# Replacements in a minibinder against a RelE family toxin

The target is the RelE family toxin component of a toxin-antitoxin system from Actinomycetes, possibly a single domain of it.

Target sequence: MIRGFGFHPEARAEFFADVEWYDERELGVGARFEIAVREAIDAAVDSPDSWGVWPGWERSPAVRSKRVNGFPYRVVYFVTGEQLAVVAIAYAKRRPGYWRERINP

Starting binder sequence: MSLNEEEVRKMVREIIKLGQDESKSEEEIAKDMEDIVREVLENSDLSDKEFLKIVLEEMDKAGLYGNDRGVFAFMKAKRDVKKQLQ

Folding the sequences together gives this model.
């Protein structure tokens, strides 16, 4: 049973930067992004095995992603113990798998 | 008159401590954070980007990876305080 979630430090930095970026562009959009990201995290916490495995990822732990509805981002995560570990808030145009080094044994 | 970096970091550590209160909802935590966030925004020369960098650094030092509800509470508090100050 998943009991909580945590951000990798670089994923947290991505989240803060993207919220600020949206807030600088249009009032209210950063708030919508925050909500959408949280909903994606909650969906992953509620059903951690329901979302797609990252294509070509064959190592442990399994890495999965959940679409951030309404925004071109995915929450990239894995499960460790009873925690969901968010390793990226991945913008669709970033190099696929750029977060790979954040998965440390 | 302006808060220096170490005073801001001390205040940020208080924000992080508030974010770890498992007895409260995220909304209650965000409300608790507002006075501290307001103090920083009104009394420091930091840009938003510089403030967020300090928050990120202090969160990393605290090693708080198990319950990051405080991240969302902080972002809500900051947004709400900025609206109040406009």

All structures and effects on binding described here come from computation, and none has been measured.

## 1. Asp48 to Asn and Asp60 to Asn

On the binder's third helix, Asp48 sits near the like charge of target Glu20, while Asp60 touches target Pro9 and forms a salt bridge with Arg12. The double replacement gives a predicted gain and becomes the parent.

Asn48 hydrogen-bonds to Glu20, and Asn60 keeps Pro9 while hydrogen-bonding to Arg12. Relief of repulsion may contribute, but the two effects cannot be separated.

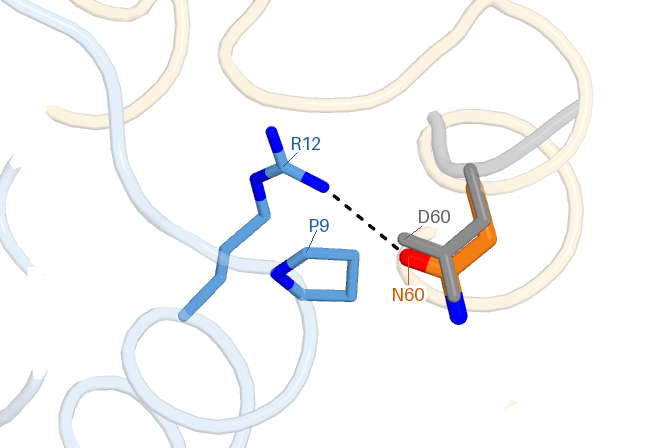
Asp60 to Asn beside target Pro9 and Arg12, with the old side chain gray, the new one orange and target residues blue. Each close-up shows one of several predicted models, with close polar atoms joined by dashes; the text counts only contacts that most of the models share.

## 2. Leu64 to Ala and Met75 to Leu

Binder Leu64, in a loop, rests against target Pro9, and Met75, on helix 4, meets target Phe16 and Val19. This candidate scores above the parent, and both replacements are carried forward.

Ala64 retains Pro9, while Leu75 contacts target Phe15, Phe16 and Glu34. Binder Tyr65 also reaches target Phe78 and Gln83, so the smaller alanine may let the loop settle differently, though either replacement could be responsible.

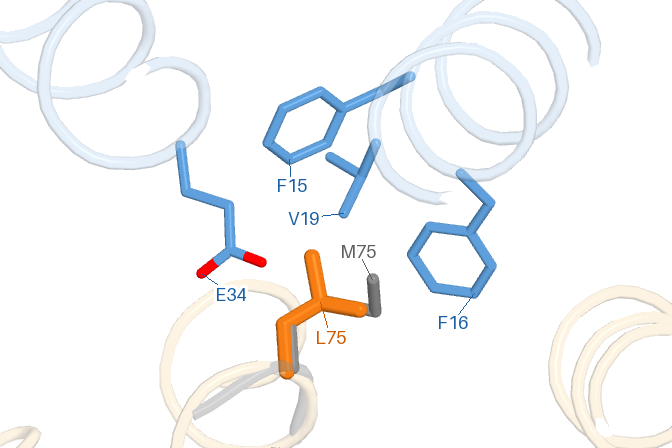
Met75 to Leu among target Phe15, Phe16, Val19 and Glu34.

## 3. Tyr65 to Ile and Arg79 to Lys

Binder Tyr65 lies against target Phe7, His8, Phe78, Ala85 and Val87, its backbone bonded to Phe7 and Gln83. Binder Arg79 forms salt bridges with target Asp23 and Glu34 and touches Ala31. Replacing both is predicted to be deleterious.

Ile65 finds no lasting contact, and Lys79 keeps Ala31 and Glu34 but loses Asp23. Either deficit could account for the result.

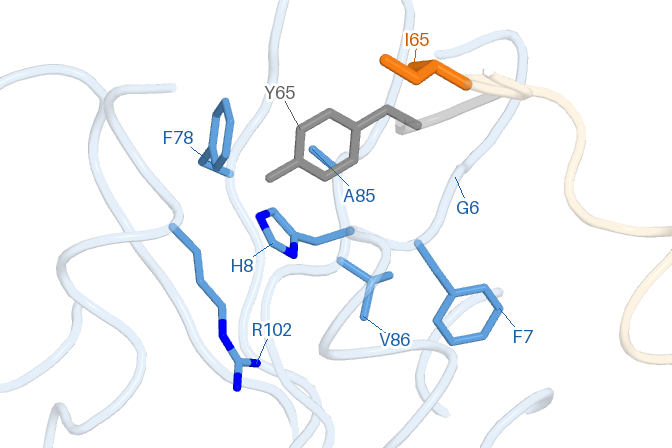
Tyr65 to Ile, with target residues including Phe7, His8, Phe78 and Ala85.

## 4. Tyr65 to Asn and Arg79 to Leu

The same binder residues change again, the tyrosine lying on the target's strands and the arginine pairing with its Asp23 and Glu34. The candidate scores below the parent.

Asn65 disengages, Leu79 only grazes target Ala31, and binder Asn60 and Ala64 come away from target Pro9. This candidate and the previous one both lose the tyrosine contacts and the Asp23 bridge, leaving the cause ambiguous.

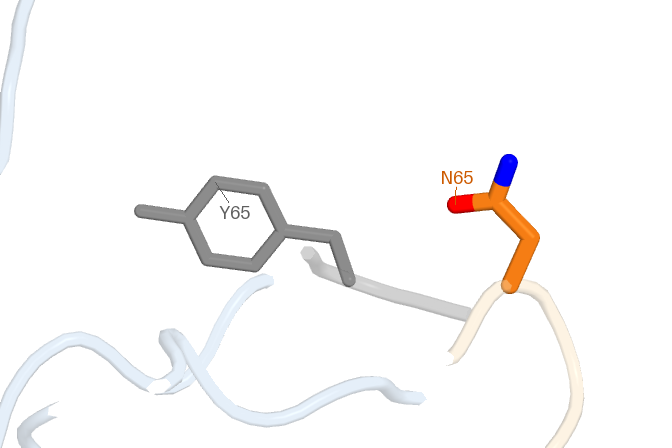
Tyr65 to Asn, with the old binder overlaid on the new pose and no target residue near enough to draw.

## 5. Leu52 to Asp

Leu52, on binder helix 3, leans against target Phe16. Aspartate here is predicted to be beneficial and joins the parent.

Asp52 still contacts Phe16 but sits near the like charge of target Glu20, so its own contacts do not explain the gain. The effect may be indirect: binder Lys49 now meets Glu20, and binder Gly66 makes a backbone hydrogen bond with target Gly6.

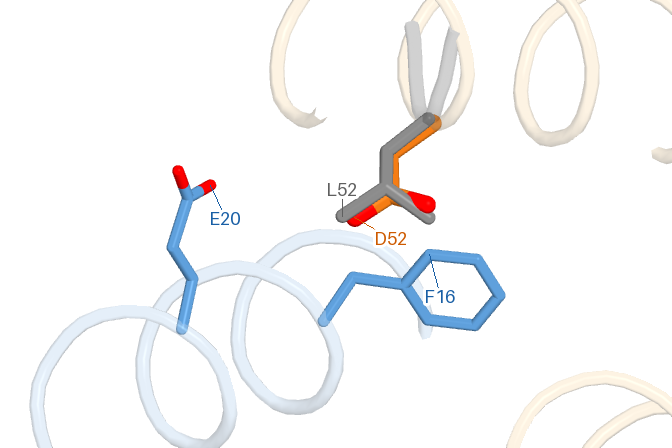
Leu52 to Asp next to target Phe16 and Glu20.

## 6. Asp52 to Gln and Leu75 to Trp

Binder Asp52 lies by target Phe16 and Glu20, and Leu75 contacts target Phe15, Phe16 and Glu34. The pair of replacements is predicted to be neutral, so the parent stands.

Gln52 hydrogen-bonds to Glu20, while Trp75 trades Phe15 for target Val19. Both sites appear accommodating, although opposing effects could be cancelling.

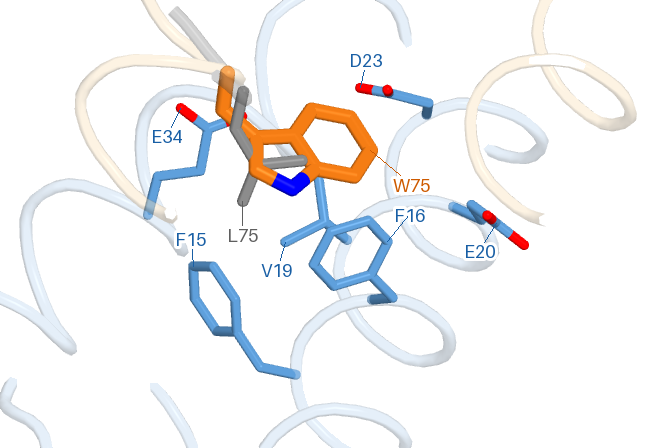
Leu75 to Trp, with target Phe15, Phe16, Val19, Glu20, Asp23 and Glu34.

## 7. Leu56 to Phe and Gly66 to Ser

Binder Leu56 nestles against target Arg12, Ala13 and Phe16, and the Gly66 backbone bonds to target Gly6 and Gln83. The result is a predicted loss.

Phe56 keeps the same neighbours, but Ser66 loses both hydrogen bonds and binder Val55 leaves Phe16. The ring may crowd the facing helices, though this pair does not isolate its effect.

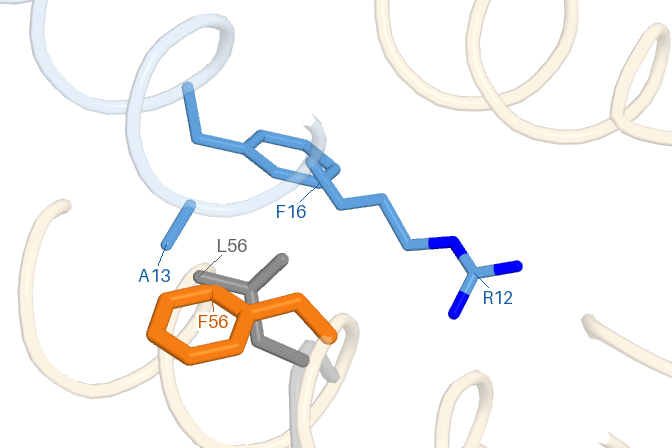
Leu56 to Phe against target Arg12, Ala13 and Phe16.

## 8. Gly66 to Asn

Binder Gly66, with its backbone bonds to target Gly6 and Gln83, now changes alone. The candidate scores level with the parent and is not kept.

Asn66 only brushes the target, and binder Tyr65 loses a hydrogen bond to the backbone of target Arg102. These loop bonds therefore seem dispensable.

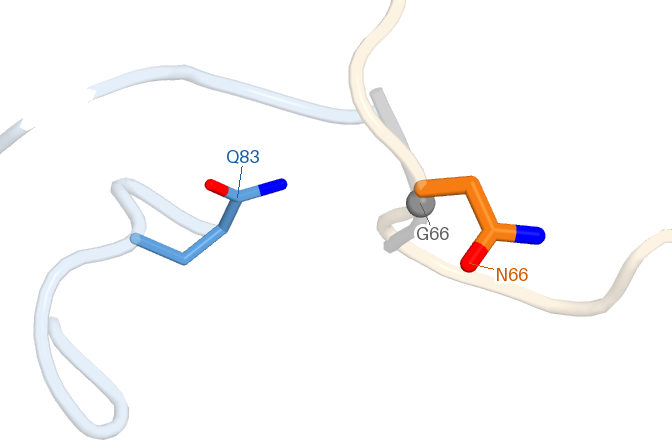
Gly66 to Asn near target Gln83.

## 9. Lys76 to Arg

Lys76, on binder helix 4, makes only glancing contact with target Glu34. Arginine brings no predicted change, and lysine stays.

Arg76 is just as marginal, suggesting that the position is too peripheral for an exchange of positive side chains to matter.

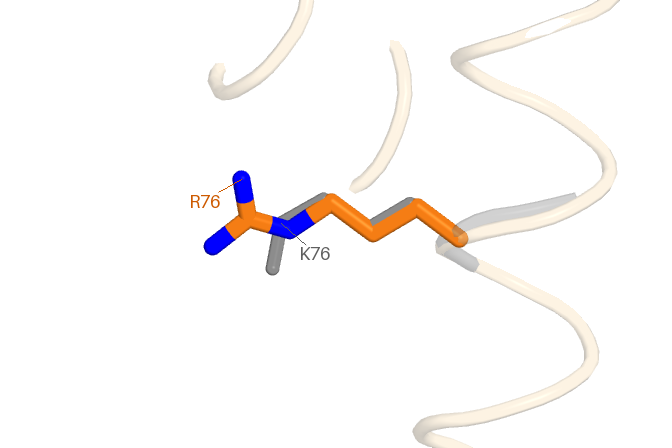
Lys76 to Arg, with no target residue close enough to show.

## 10. Lys49 to Phe

Binder Lys49 lies alongside target Glu20. Its replacement is predicted to be neutral, leaving the parent unchanged.

Phe49 has no persistent partner on the target, so the lysine contact probably contributes little.

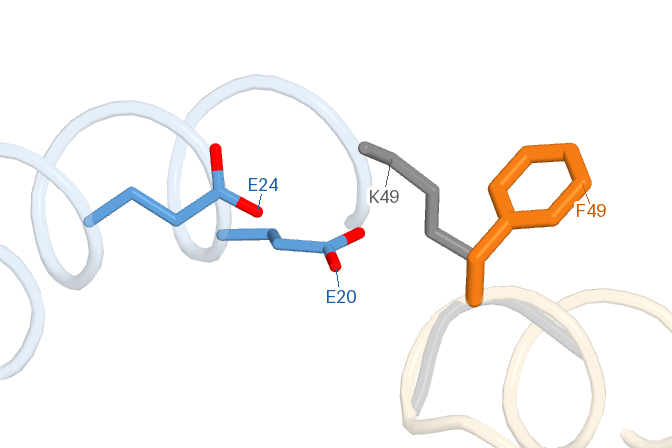
Lys49 to Phe, with target Glu20 and Glu24.

## 11. Leu75 to Gln

Binder Leu75 sits against target Phe15, Phe16 and Glu34. With glutamine, the candidate scores about the same as the parent, which is retained.

Gln75 touches these residues only lightly, while binder Asn48 and Lys49 gain polar contacts with target Glu20. Either those compensate, or close hydrophobic contact at position 75 is unnecessary.

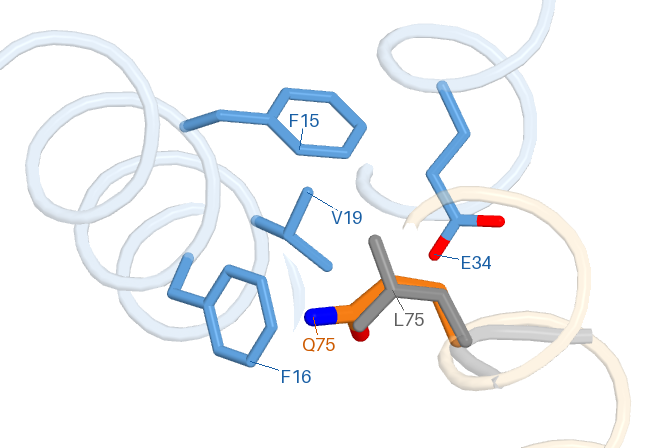
Leu75 to Gln among target Phe15, Phe16, Val19 and Glu34.

## 12. Met59 to Asp and Phe72 to Asp

Binder Met59 touches target Arg12, and Phe72 sits among target Phe5, Phe7, Phe15, Arg38 and Ile41. The two aspartates produce a large predicted loss.

Each makes a salt bridge, Asp59 with Arg12 and Asp72 with Arg38, but the ring's contacts vanish. Putting a charge in this largely hydrophobic pocket is the likely cost, although position 59 may share in it.

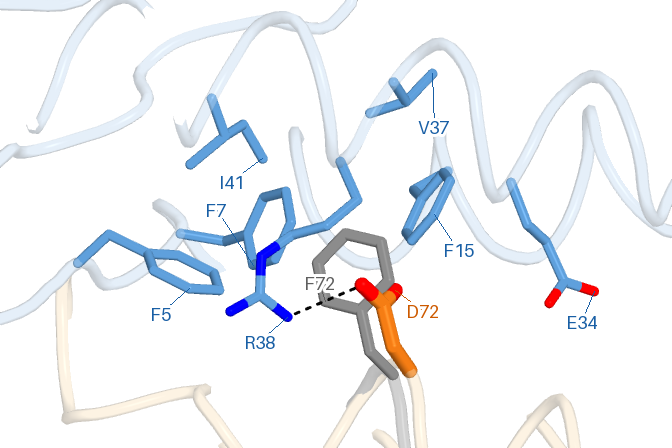
Phe72 to Asp, with target residues including Phe5, Phe7, Phe15, Arg38 and Ile41.

## 13. Met59 to Gly and Phe72 to Leu

Here the binder gives up the methionine beside target Arg12 and puts a smaller hydrophobic residue in the pocket that Phe72 fills. This scores below the parent.

Gly59 scarcely reaches Arg12. Leu72 keeps target Phe5, Phe15 and Arg38 but misses Phe7 and Ile41. Partial filling of the pocket would fit a milder loss than with aspartate, though position 59 again changes too.

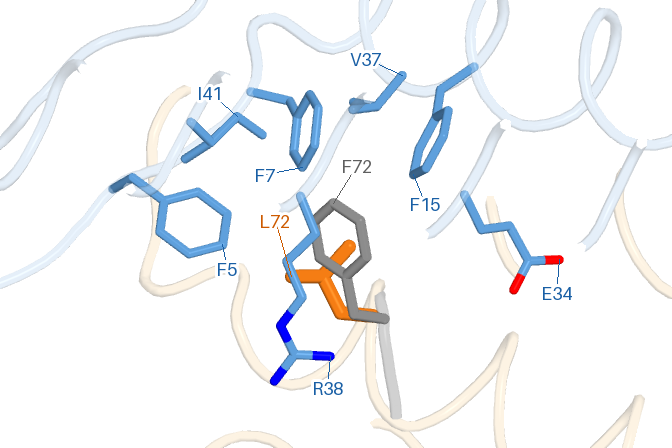
Phe72 to Leu, with target residues including Phe5, Phe7, Phe15, Arg38 and Ile41.

## 14. Val55 to Met and Tyr65 to Phe

Binder Val55 contacts target Phe16, while Tyr65 covers the target's strands and bonds to its Arg102 backbone. Neither gain nor loss is predicted, and the parent stays.

Met55 still meets Phe16, and Phe65 preserves most of the ring contacts without the Arg102 bond. The hydroxyl appears to add little.

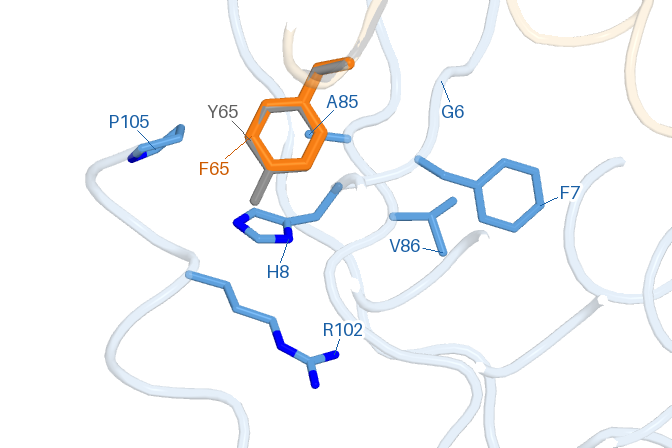
Tyr65 to Phe, with target residues including Phe7, His8, Ala85, Val86 and Arg102.

## 15. Leu56 to Phe

Binder Leu56, against target Arg12, Ala13 and Phe16, is now replaced with Gly66 left intact. The candidate scores far below the parent.

Phe56 touches the same residues, so the contacts alone offer no explanation. A rigid, bulky ring may fit poorly this close to the target helix. This replacement could account for the loss in candidate 7, though why that loss is smaller is unclear.

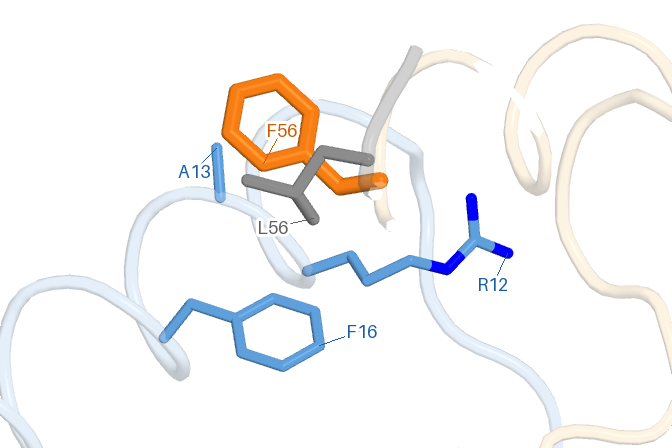
Leu56 to Phe beside target Arg12, Ala13 and Phe16.

## 16. Glu26 to Trp and Phe72 to Asp

Glu26, on binder helix 2, forms a salt bridge with target Arg38, which also borders the pocket holding binder Phe72. Together the replacements are predicted to be strongly deleterious.

Trp26 makes no stable contact, and Asp72 only skims target Phe15 and Arg38. Both candidates carrying Asp72 suffer large losses, pointing to the vacated pocket, though the missing Glu26 bridge may contribute.

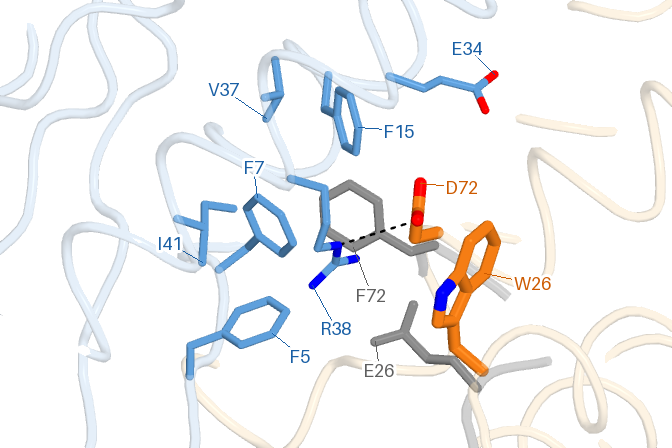
Phe72 to Asp and Glu26 to Trp, with target residues including Phe5, Phe7, Phe15, Arg38 and Ile41.

## 17. Met59 to Tyr and Tyr65 to Gly

Binder Met59 rests on target Arg12, and Tyr65 spreads across the target's strands. The candidate scores on a par with the parent and is not adopted.

Tyr59 keeps Arg12, while Gly65 has no sustained contact. Unless Tyr59 compensates, Tyr65 matters less than its contacts suggest, which shifts suspicion in candidates 3 and 4 toward the loss of binder Arg79.

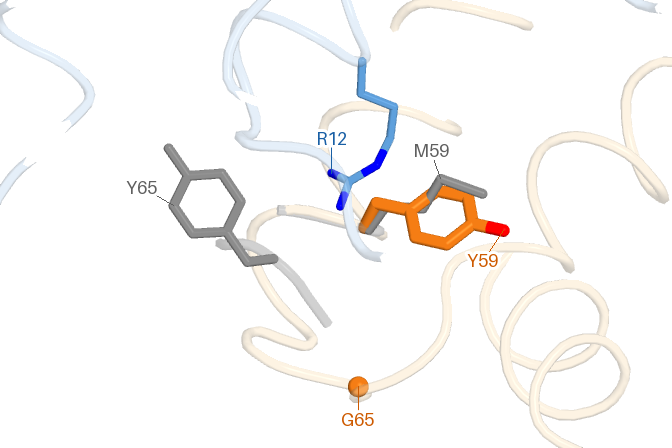
Tyr65 to Gly and Met59 to Tyr, with target Arg12 and the old binder overlaid on the new pose.

## The best design and what the target favors

Candidate 5 is the best overall, carrying Asn48, Asp52, Asn60, Ala64 and Leu75. It scores far above the starting binder, and its interface is predicted with confidence.

Final binder sequence: MSLNEEEVRKMVREIIKLGQDESKSEEEIAKDMEDIVREVLENSDLSNKEFDKIVLEEMNKAGAYGNDRGVFAFLKAKRDVKKQLQ

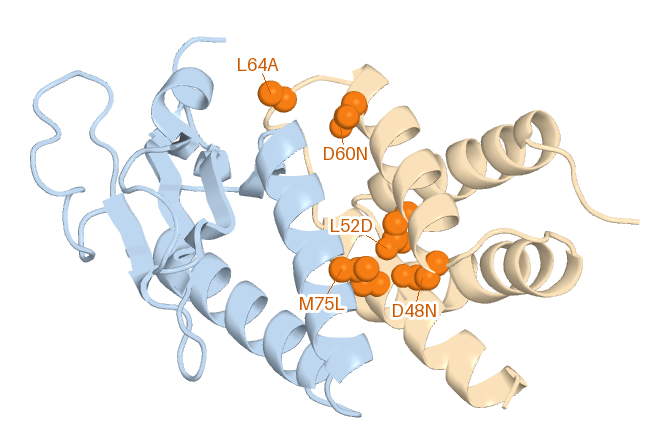
The final complex, with the target pale blue, the binder pale orange and side chains that differ from the start as orange spheres.

The predictions favor leucine at binder position 56, against target Arg12, Ala13 and Phe16, and phenylalanine at 72, in the pocket lined by target Phe5, Phe7, Phe15 and Ile41. Arginine at 79, spanning target Asp23 and Glu34, also seems preferred. Of these, only position 56 is tested alone.

Around that core, they favor a polar residue over leucine at binder position 52, asparagines at 48 and 60 as a pair, and Ala64 together with Leu75. Binder positions 49, 66, 75 and 76 tolerate the single replacements tried, and the ring at 65 can be spared in at least one setting.

The predictions argue against a bulky ring at 56, against shrinking or charging 72 and, more tentatively, against giving up the bridge from 79 to target Asp23. New salt bridges do not appear to make up for an emptied hydrophobic pocket.